Interviewer: An arginine on a target loop meets three binder side chains at once. The target is the copper chaperone PCu(A)C from Sphingomonadales: MKRLVPIMAALLALQACNAQPTPVTAASPSVRLPAVPGRPAAGYFELDADPGQGALTSVSAPQAHRVEMHETMSAGNMTSMRPLDRVAVPAGQRLVFAPGGRHLMLYDLNPAIRPGGEVTLVLHFEHGPPVTLSARVESAGGPE

The starting design is a 63-residue minibinder: MKVDKKEIRIKIKIVEKAIEIVGKMMVKAKKEKGVNSRPYFFLEILNTNLYSLKWDLQDKLAQ

This is the structural model for those sequences.
């Protein structure tokens, strides 16, 4: 009887050691309200994704009618933006949608949503279950 | 009254010029302040909104 308790405690400790905490310094999921009324909001997130799930193929949000993936590119003193149909998950790296790179465009976001609110982002991959994130809503200029 | 396609093409050109100007401002803000700065945040969402307007106008032109 007495020997089983130490073994179970050791197993729980191993599982806790194997649990990867979400990095505190990583950008939290966020949605920035549009600068121009009636235009799309922008969404950002970072995620440790499993390459075995394949590429990210789409994102949905219950609070928006449509979500698109896009990338901002800079070369010299020029910028451009292009749509993304798929985003491959890099081996050993995070999936990153951040300012200056990839972002979501959330069309027709529920107009009742204000800074400090939340938007649910549902990430759909080629394989496996979707990943759900809760994004904090910020004004166009970002957090105050 | 039918939408004048010449007027739509003029609006597209105006929006394209705005995108060019904002894009140059983004490059400067990124270099001087970084992508995690308030000026860059505002310029990036503004740029995104201008692209969405351009695409809407292009869709109207194509019917």
């Amino acid at each position: 009887m007495k020997r089983l308790v130490p073994i179970m405690a050791a197993l729980l400790a191993l599982q806790a050691c194997n649990a990867q905490p979400t990095p505190v310094t990583a950008a939290s999921p966020s949605v920035r309200l549009p600068a121009v009324p009636g235009r799309p909001a922008a969404g950002y997130f970072e995620l440790d994704a499993d390459p075995g799930q394949g590429a990210l193929t789409s994102v949905s949000a219950p609070q928006a009618h449509r979500v698109e993936m896009h990338e901002t590119m800079s070369a010299g003193n020029m910028t451009s933006m292009r749509p993304l149909d798929r985003v491959a998950v890099p081996a050993g790296q995070r999936l990153v949608f951040a300012p200056g790179g990839r972002h979501l465009m959330l069309y027709d976001l529920n107009p009742a949503i204000r800074p400090g609110g939340e938007v649910t982002l549902v990430l759909h991959f080629e394989h496996g279950p979707p990943v759900t994130l809760s994004a904090r809503v910020e004004s166009a200029g970002g957090p105050e | 009254m039918k939408v004048d396609k010449k007027e739509i093409r003029i609006k597209i050109k105006i929006v394209e010029k705005a995108i060019e100007i904002v894009g140059k401002m983004m490059v400067k803000a990124k270099k001087e302040k970084g992508v995690n700065s308030r000026p860059y945040f505002f310029l990036e969402i503004l740029n995104t909104n201008l692209y969405s307007l351009k695409w809407d106008l292009q869709d109207k032109l194509a019917q």

How do they meet?

Designer: Mostly through the binder's second helix, which runs from the target's P99 loop to that arginine, R39. Every structure and effect on binding here comes from computation, not experiment.

Interviewer: Would you expect the binder swaps E44->K and I45->V to destabilise the complex?

Designer: Yes, it is likely much less stable, so the start remains our reference, the best design so far. Binder E44 hydrogen-bonds to target Y44 and the G100 backbone, while I45 rests against target P34, A41, A42 and A140. The variant cannot be placed reliably. Lysine may suit those polar partners poorly, but neither swap is isolated.

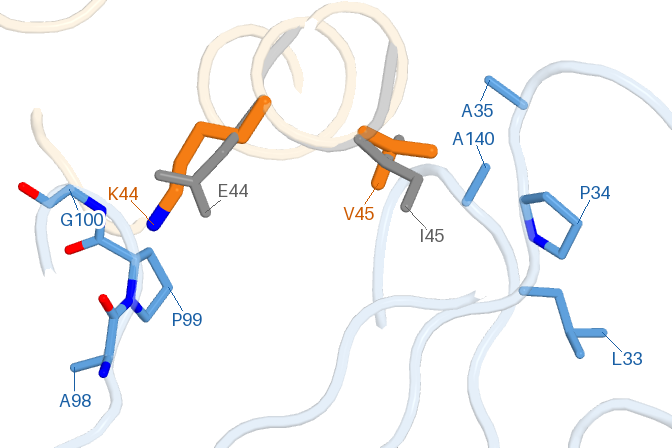
E44->K and I45->V laid onto the earlier pose near target P34, P99 and G100, with old side chains gray, new ones orange and the target blue. Only one of the repeated predictions is pictured each time, with dashes for its possible hydrogen bonds; the discussion ignores those that don't recur across predictions.

Interviewer: Tell me whether F41->R with D56->E affects binding.

Designer: It seems to: predicted binding improves, making this the reference. Binder R41 keeps only target R32 of phenylalanine's partners, despite their like charges, and E56 preserves the salt bridge to target R39. These contacts don't explain the gain.

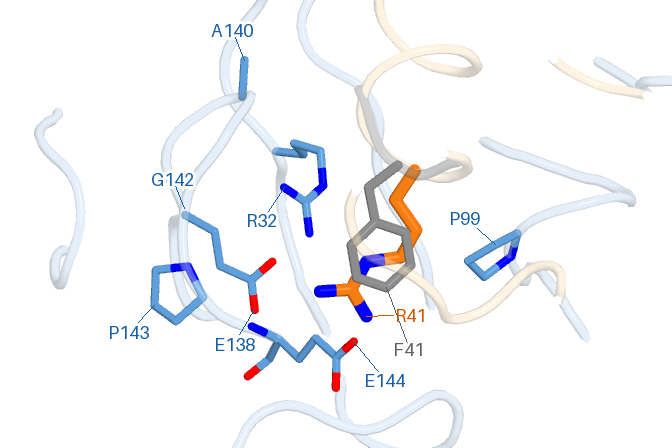
F41->R near target R32, P99 and G142.

Interviewer: Is M26->F a gain-of-affinity swap?

Designer: No, it reduces predicted affinity. On the first helix, methionine only grazes target T72 and T79. The ring settles against T79, but binder V35 loses target P99 and G100, perhaps a poor trade.

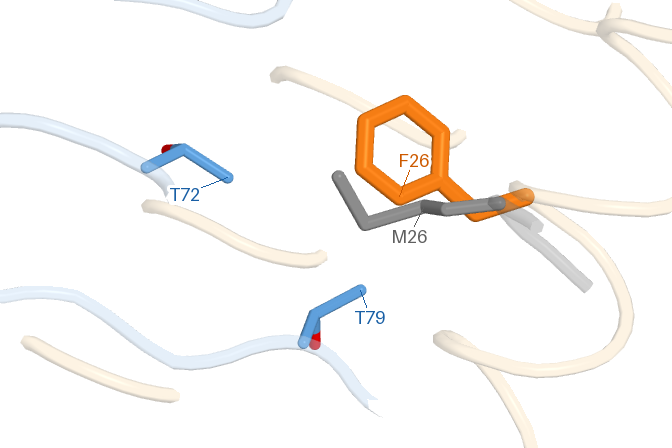
M26->F near target T72 and T79.

Interviewer: Does the N36->L variant retain less affinity than the reference?

Designer: No, it is predicted to retain about the same, and the reference stands. Both side chains merely brush target P99 from the binder's loop.

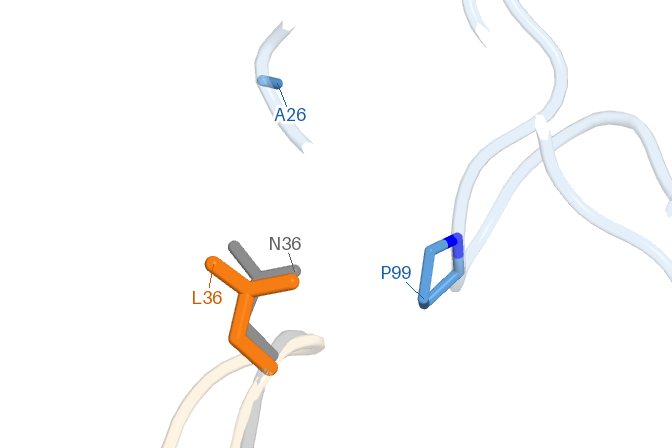
N36->L near target A26 and P99.

Interviewer: Judge N36->Y with I45->V: does binding drop?

Designer: No, modelled binding climbs, and both swaps carry forward. Binder Y36 now lies against target P99, as aromatic rings often do with proline. The smaller V45 trades target A41 and A42 for A35 and A140. Either could be responsible.

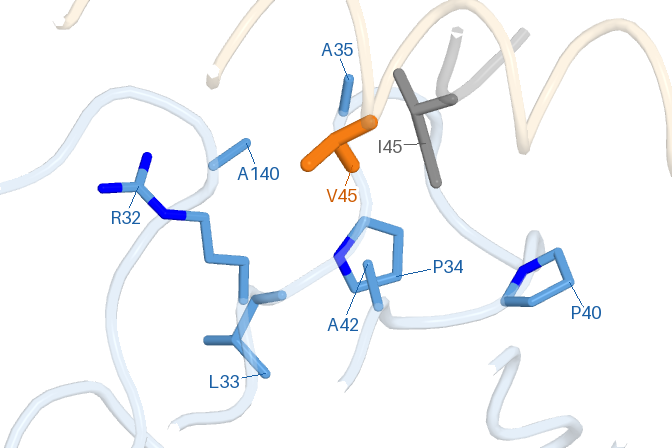
I45->V near target P34, A35, A42 and A140.

Interviewer: Would V35->A with N49->Q destabilise the complex?

Designer: Yes, likely severely. Binder N49 hydrogen-bonds to the backbone of target A35, V36 and P40, whereas glutamine keeps only the V36 bond, suggesting it is too long for this loop. Shortening binder V35 also loses target G100, so the blame may be shared.

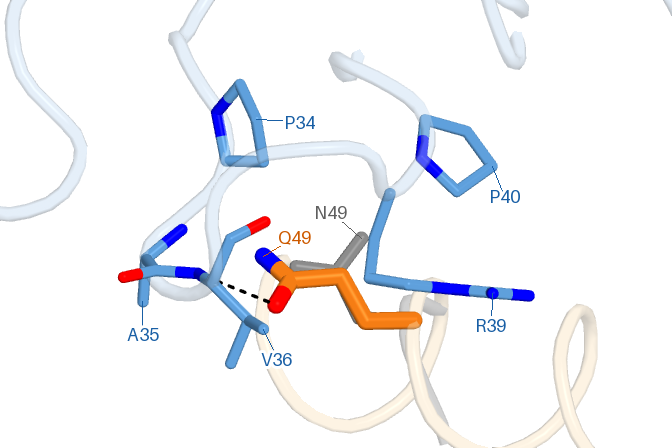
N49->Q near target A35, V36 and P40.

Interviewer: Tell me whether E44->L affects binding.

Designer: It seems to: predicted binding weakens sharply, and no dependable bound arrangement emerges. Leucine cannot make glutamate's hydrogen bonds to target Y44 and G100, and a wholly greasy side chain probably suits this polar spot badly.

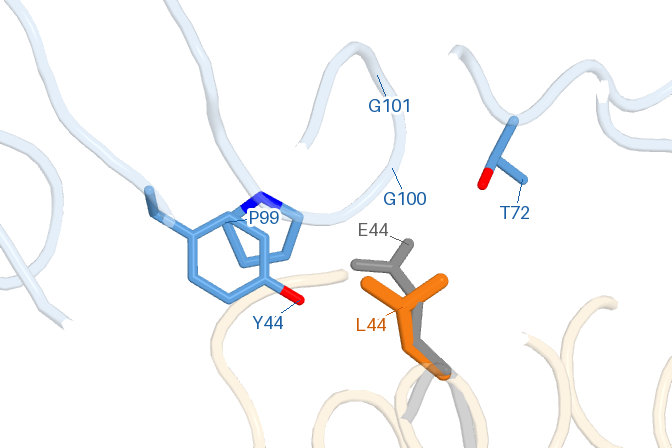
E44->L near target Y44, P99 and G100.

Interviewer: Does R41->M with E56->D gain affinity?

Designer: No, computed affinity is essentially unchanged, so neither is kept. Methionine touches target R32 and P99 without the like-charge pairing, and aspartate still bridges to target R39. Either acid seems to serve.

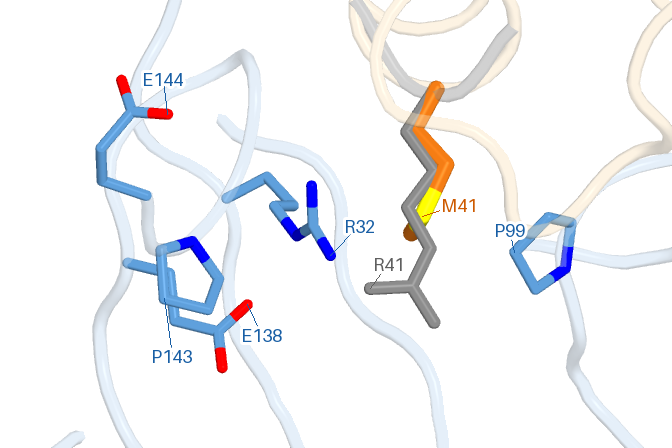
R41->M near target R32 and P99.

Interviewer: Does the L53->K variant retain less affinity?

Designer: Yes, far less is predicted, and its placement is uncertain. Binder L53 lies against target R39, so lysine plausibly replaces a nonpolar contact with charge repulsion.

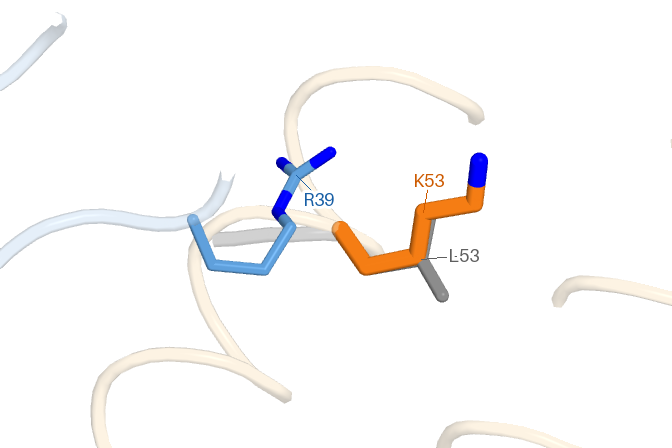
L53->K laid onto the earlier pose beside target R39.

Interviewer: Judge K24->R with L46->K: does binding drop?

Designer: Yes, predicted binding drops steeply. Binder position 24 only skims target N77 either way. Lysine at 46 gives up leucine's contact with target A35, while binder F42 also loses A35 and N49 loses target V36. That points to position 46, though this round doesn't isolate it.

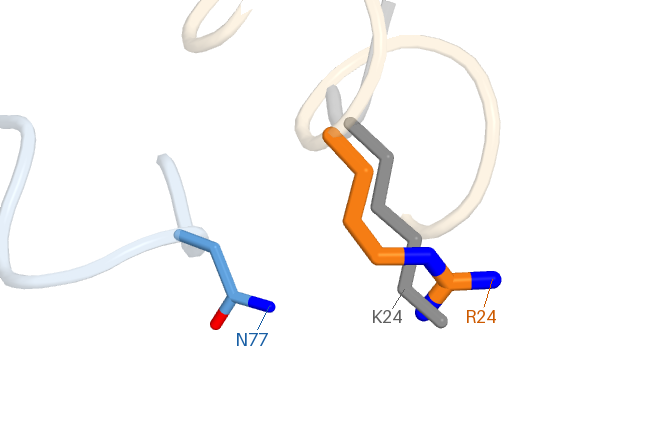
K24->R beside target N77.

Interviewer: Would you expect T48->I to destabilise the complex?

Designer: No, it is likely stabilised, and I48 joins the reference. Both side chains sit against target M81, H103 and M105. With the partners unchanged, I infer that a larger side chain without a hydroxyl better matches this methionine-lined patch.

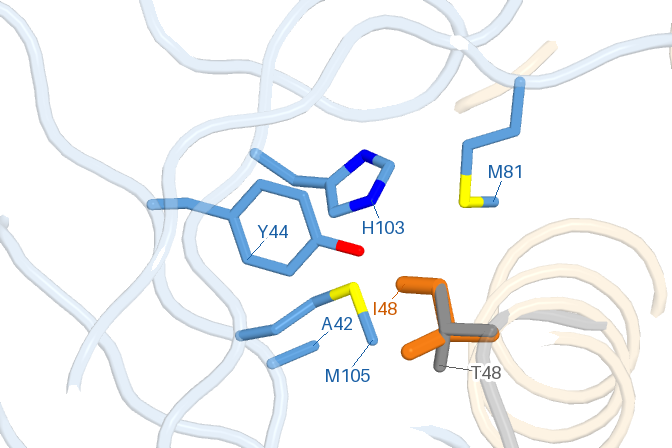
T48->I near target M81, H103 and M105.

Interviewer: Tell me whether Y40->F with F42->L affects binding.

Designer: It doesn't appear to in the predictions, so the reference stays. Binder F40 covers target P99 and G100 without tyrosine's hydroxyl. L42 lets go of target A35 but holds A140 and G141.

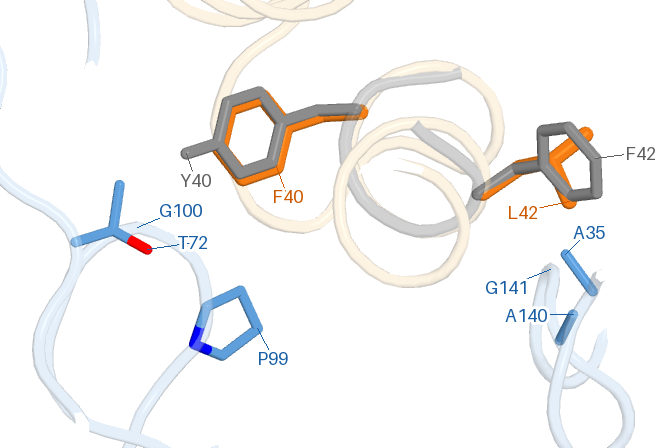
Y40->F and F42->L near target A35, P99, G100 and A140.

Interviewer: Is K24->F with E44->T a gain-of-affinity pair?

Designer: No, expected affinity is about the same, and neither carries forward. Binder T44 still touches target P99 but lacks glutamate's hydrogen bonds, while F24 makes firmer contact with target N77. A small polar residue may be tolerable at 44, or the ring may offset a loss.

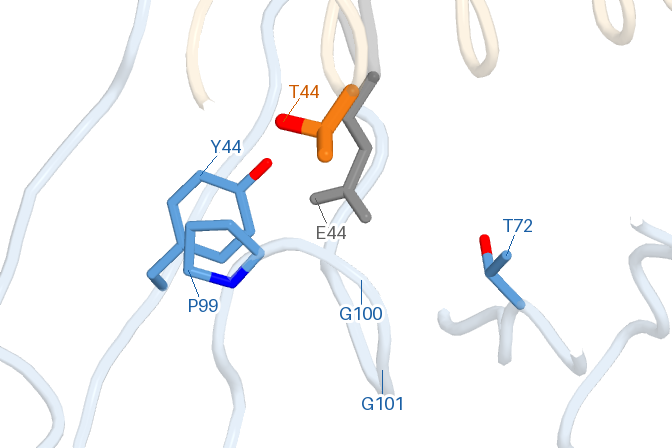
E44->T near target Y44, P99 and G100.

Interviewer: Does the variant with M26->I and Y36->F retain less affinity?

Designer: Yes, it is predicted to retain less. Binder position 26 still hardly reaches target T79, while F36 loses tyrosine's steady contact with target P99. The hydroxyl may help seat the ring, but the earlier swap of M26 also hurt.

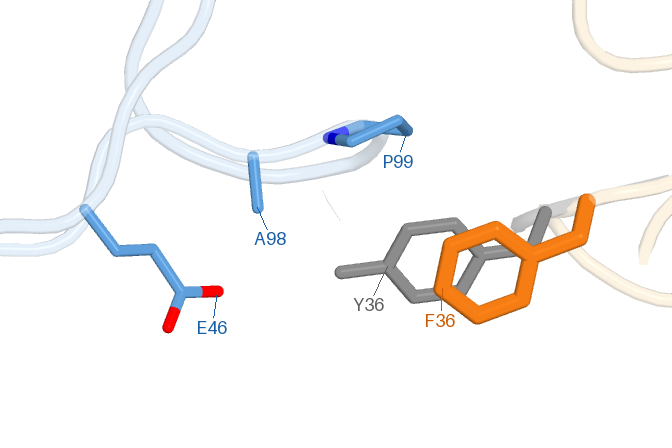
Y36->F near target E46, A98 and P99.

Interviewer: Judge R38->Y with I48->T: does binding drop?

Designer: Yes, modelled binding drops. Binder position 38 exchanges its salt bridge with target E144 for contact with G142 and P143. Threonine at 48 keeps the same neighbours but undoes an earlier gain, so the salt bridge's worth is unclear.

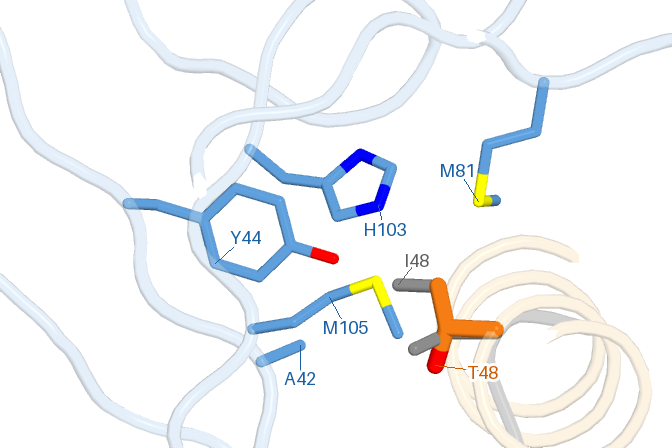
I48->T near target M81, H103 and M105.

Interviewer: Would R41->M alone destabilise the complex?

Designer: No, stability likely stays the same, and the reference keeps R41. Methionine again touches target R32 and adds P99, suggesting that arginine's charge has little net effect here.

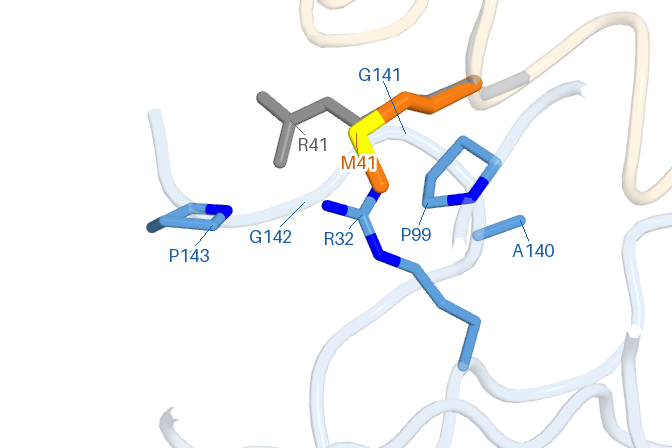
R41->M near target R32, P99 and G142.

Interviewer: Tell me whether G23->M with S52->N affects binding.

Designer: It seems to: predicted binding weakens greatly. Binder S52 nestles against target P40 and Y107, with a backbone hydrogen bond to R39. Asparagine bonds to both R39 and Y107. Binder M23 presses on target T79, which glycine scarcely reaches, and V27 loses target N77. The new contacts don't explain the loss, though extra bulk at either position might shift the helices.

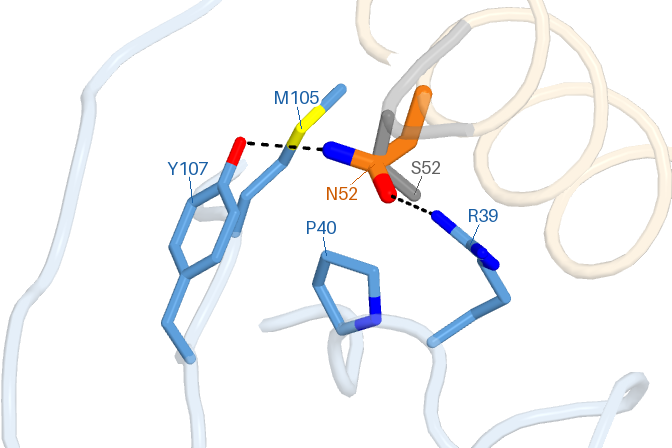
S52->N near target R39, P40 and Y107.

Interviewer: Which design comes out best overall?

Designer: The one carrying N36->Y, F41->R, I45->V, T48->I and D56->E. It has a confidently modelled interface and is predicted to bind far better than the start: MKVDKKEIRIKIKIVEKAIEIVGKMMVKAKKEKGVYSRPYRFLEVLNINLYSLKWELQDKLAQ

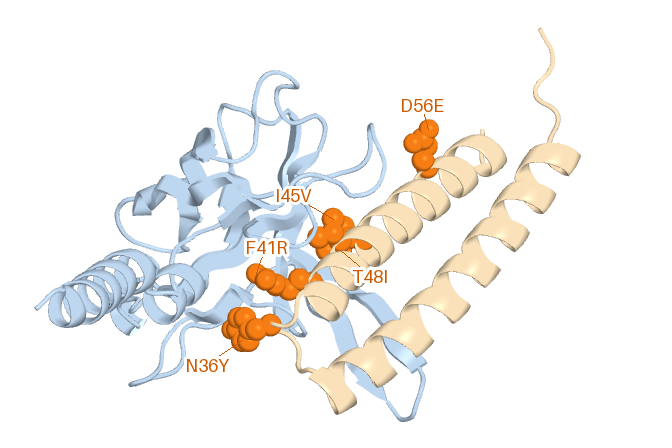
The whole final complex, with the target pale blue, the binder pale orange and side chains that differ from the start as orange spheres.

Interviewer: What does this target want from a binder?

Designer: The predictions favor a helix with nonpolar side chains in the middle: isoleucine at 48 against the target's methionines, and V45 and L46 by target A35. Around target R39, they favor asparagine at 49 for backbone hydrogen bonds, a small serine at 52, leucine at 53 and either acid at 56. Near target P99, they favor tyrosine at 36, an aromatic ring at 40 and glutamate at 44, where threonine may also serve. Binder positions 41 and 42 look more forgiving.

The clearest things to avoid are leucine at 44, lysine at 53 and phenylalanine at 26. Paired swaps also warn, less certainly, against lysine at 44 or 46, a longer amide at 49 and added bulk at 23 or 52.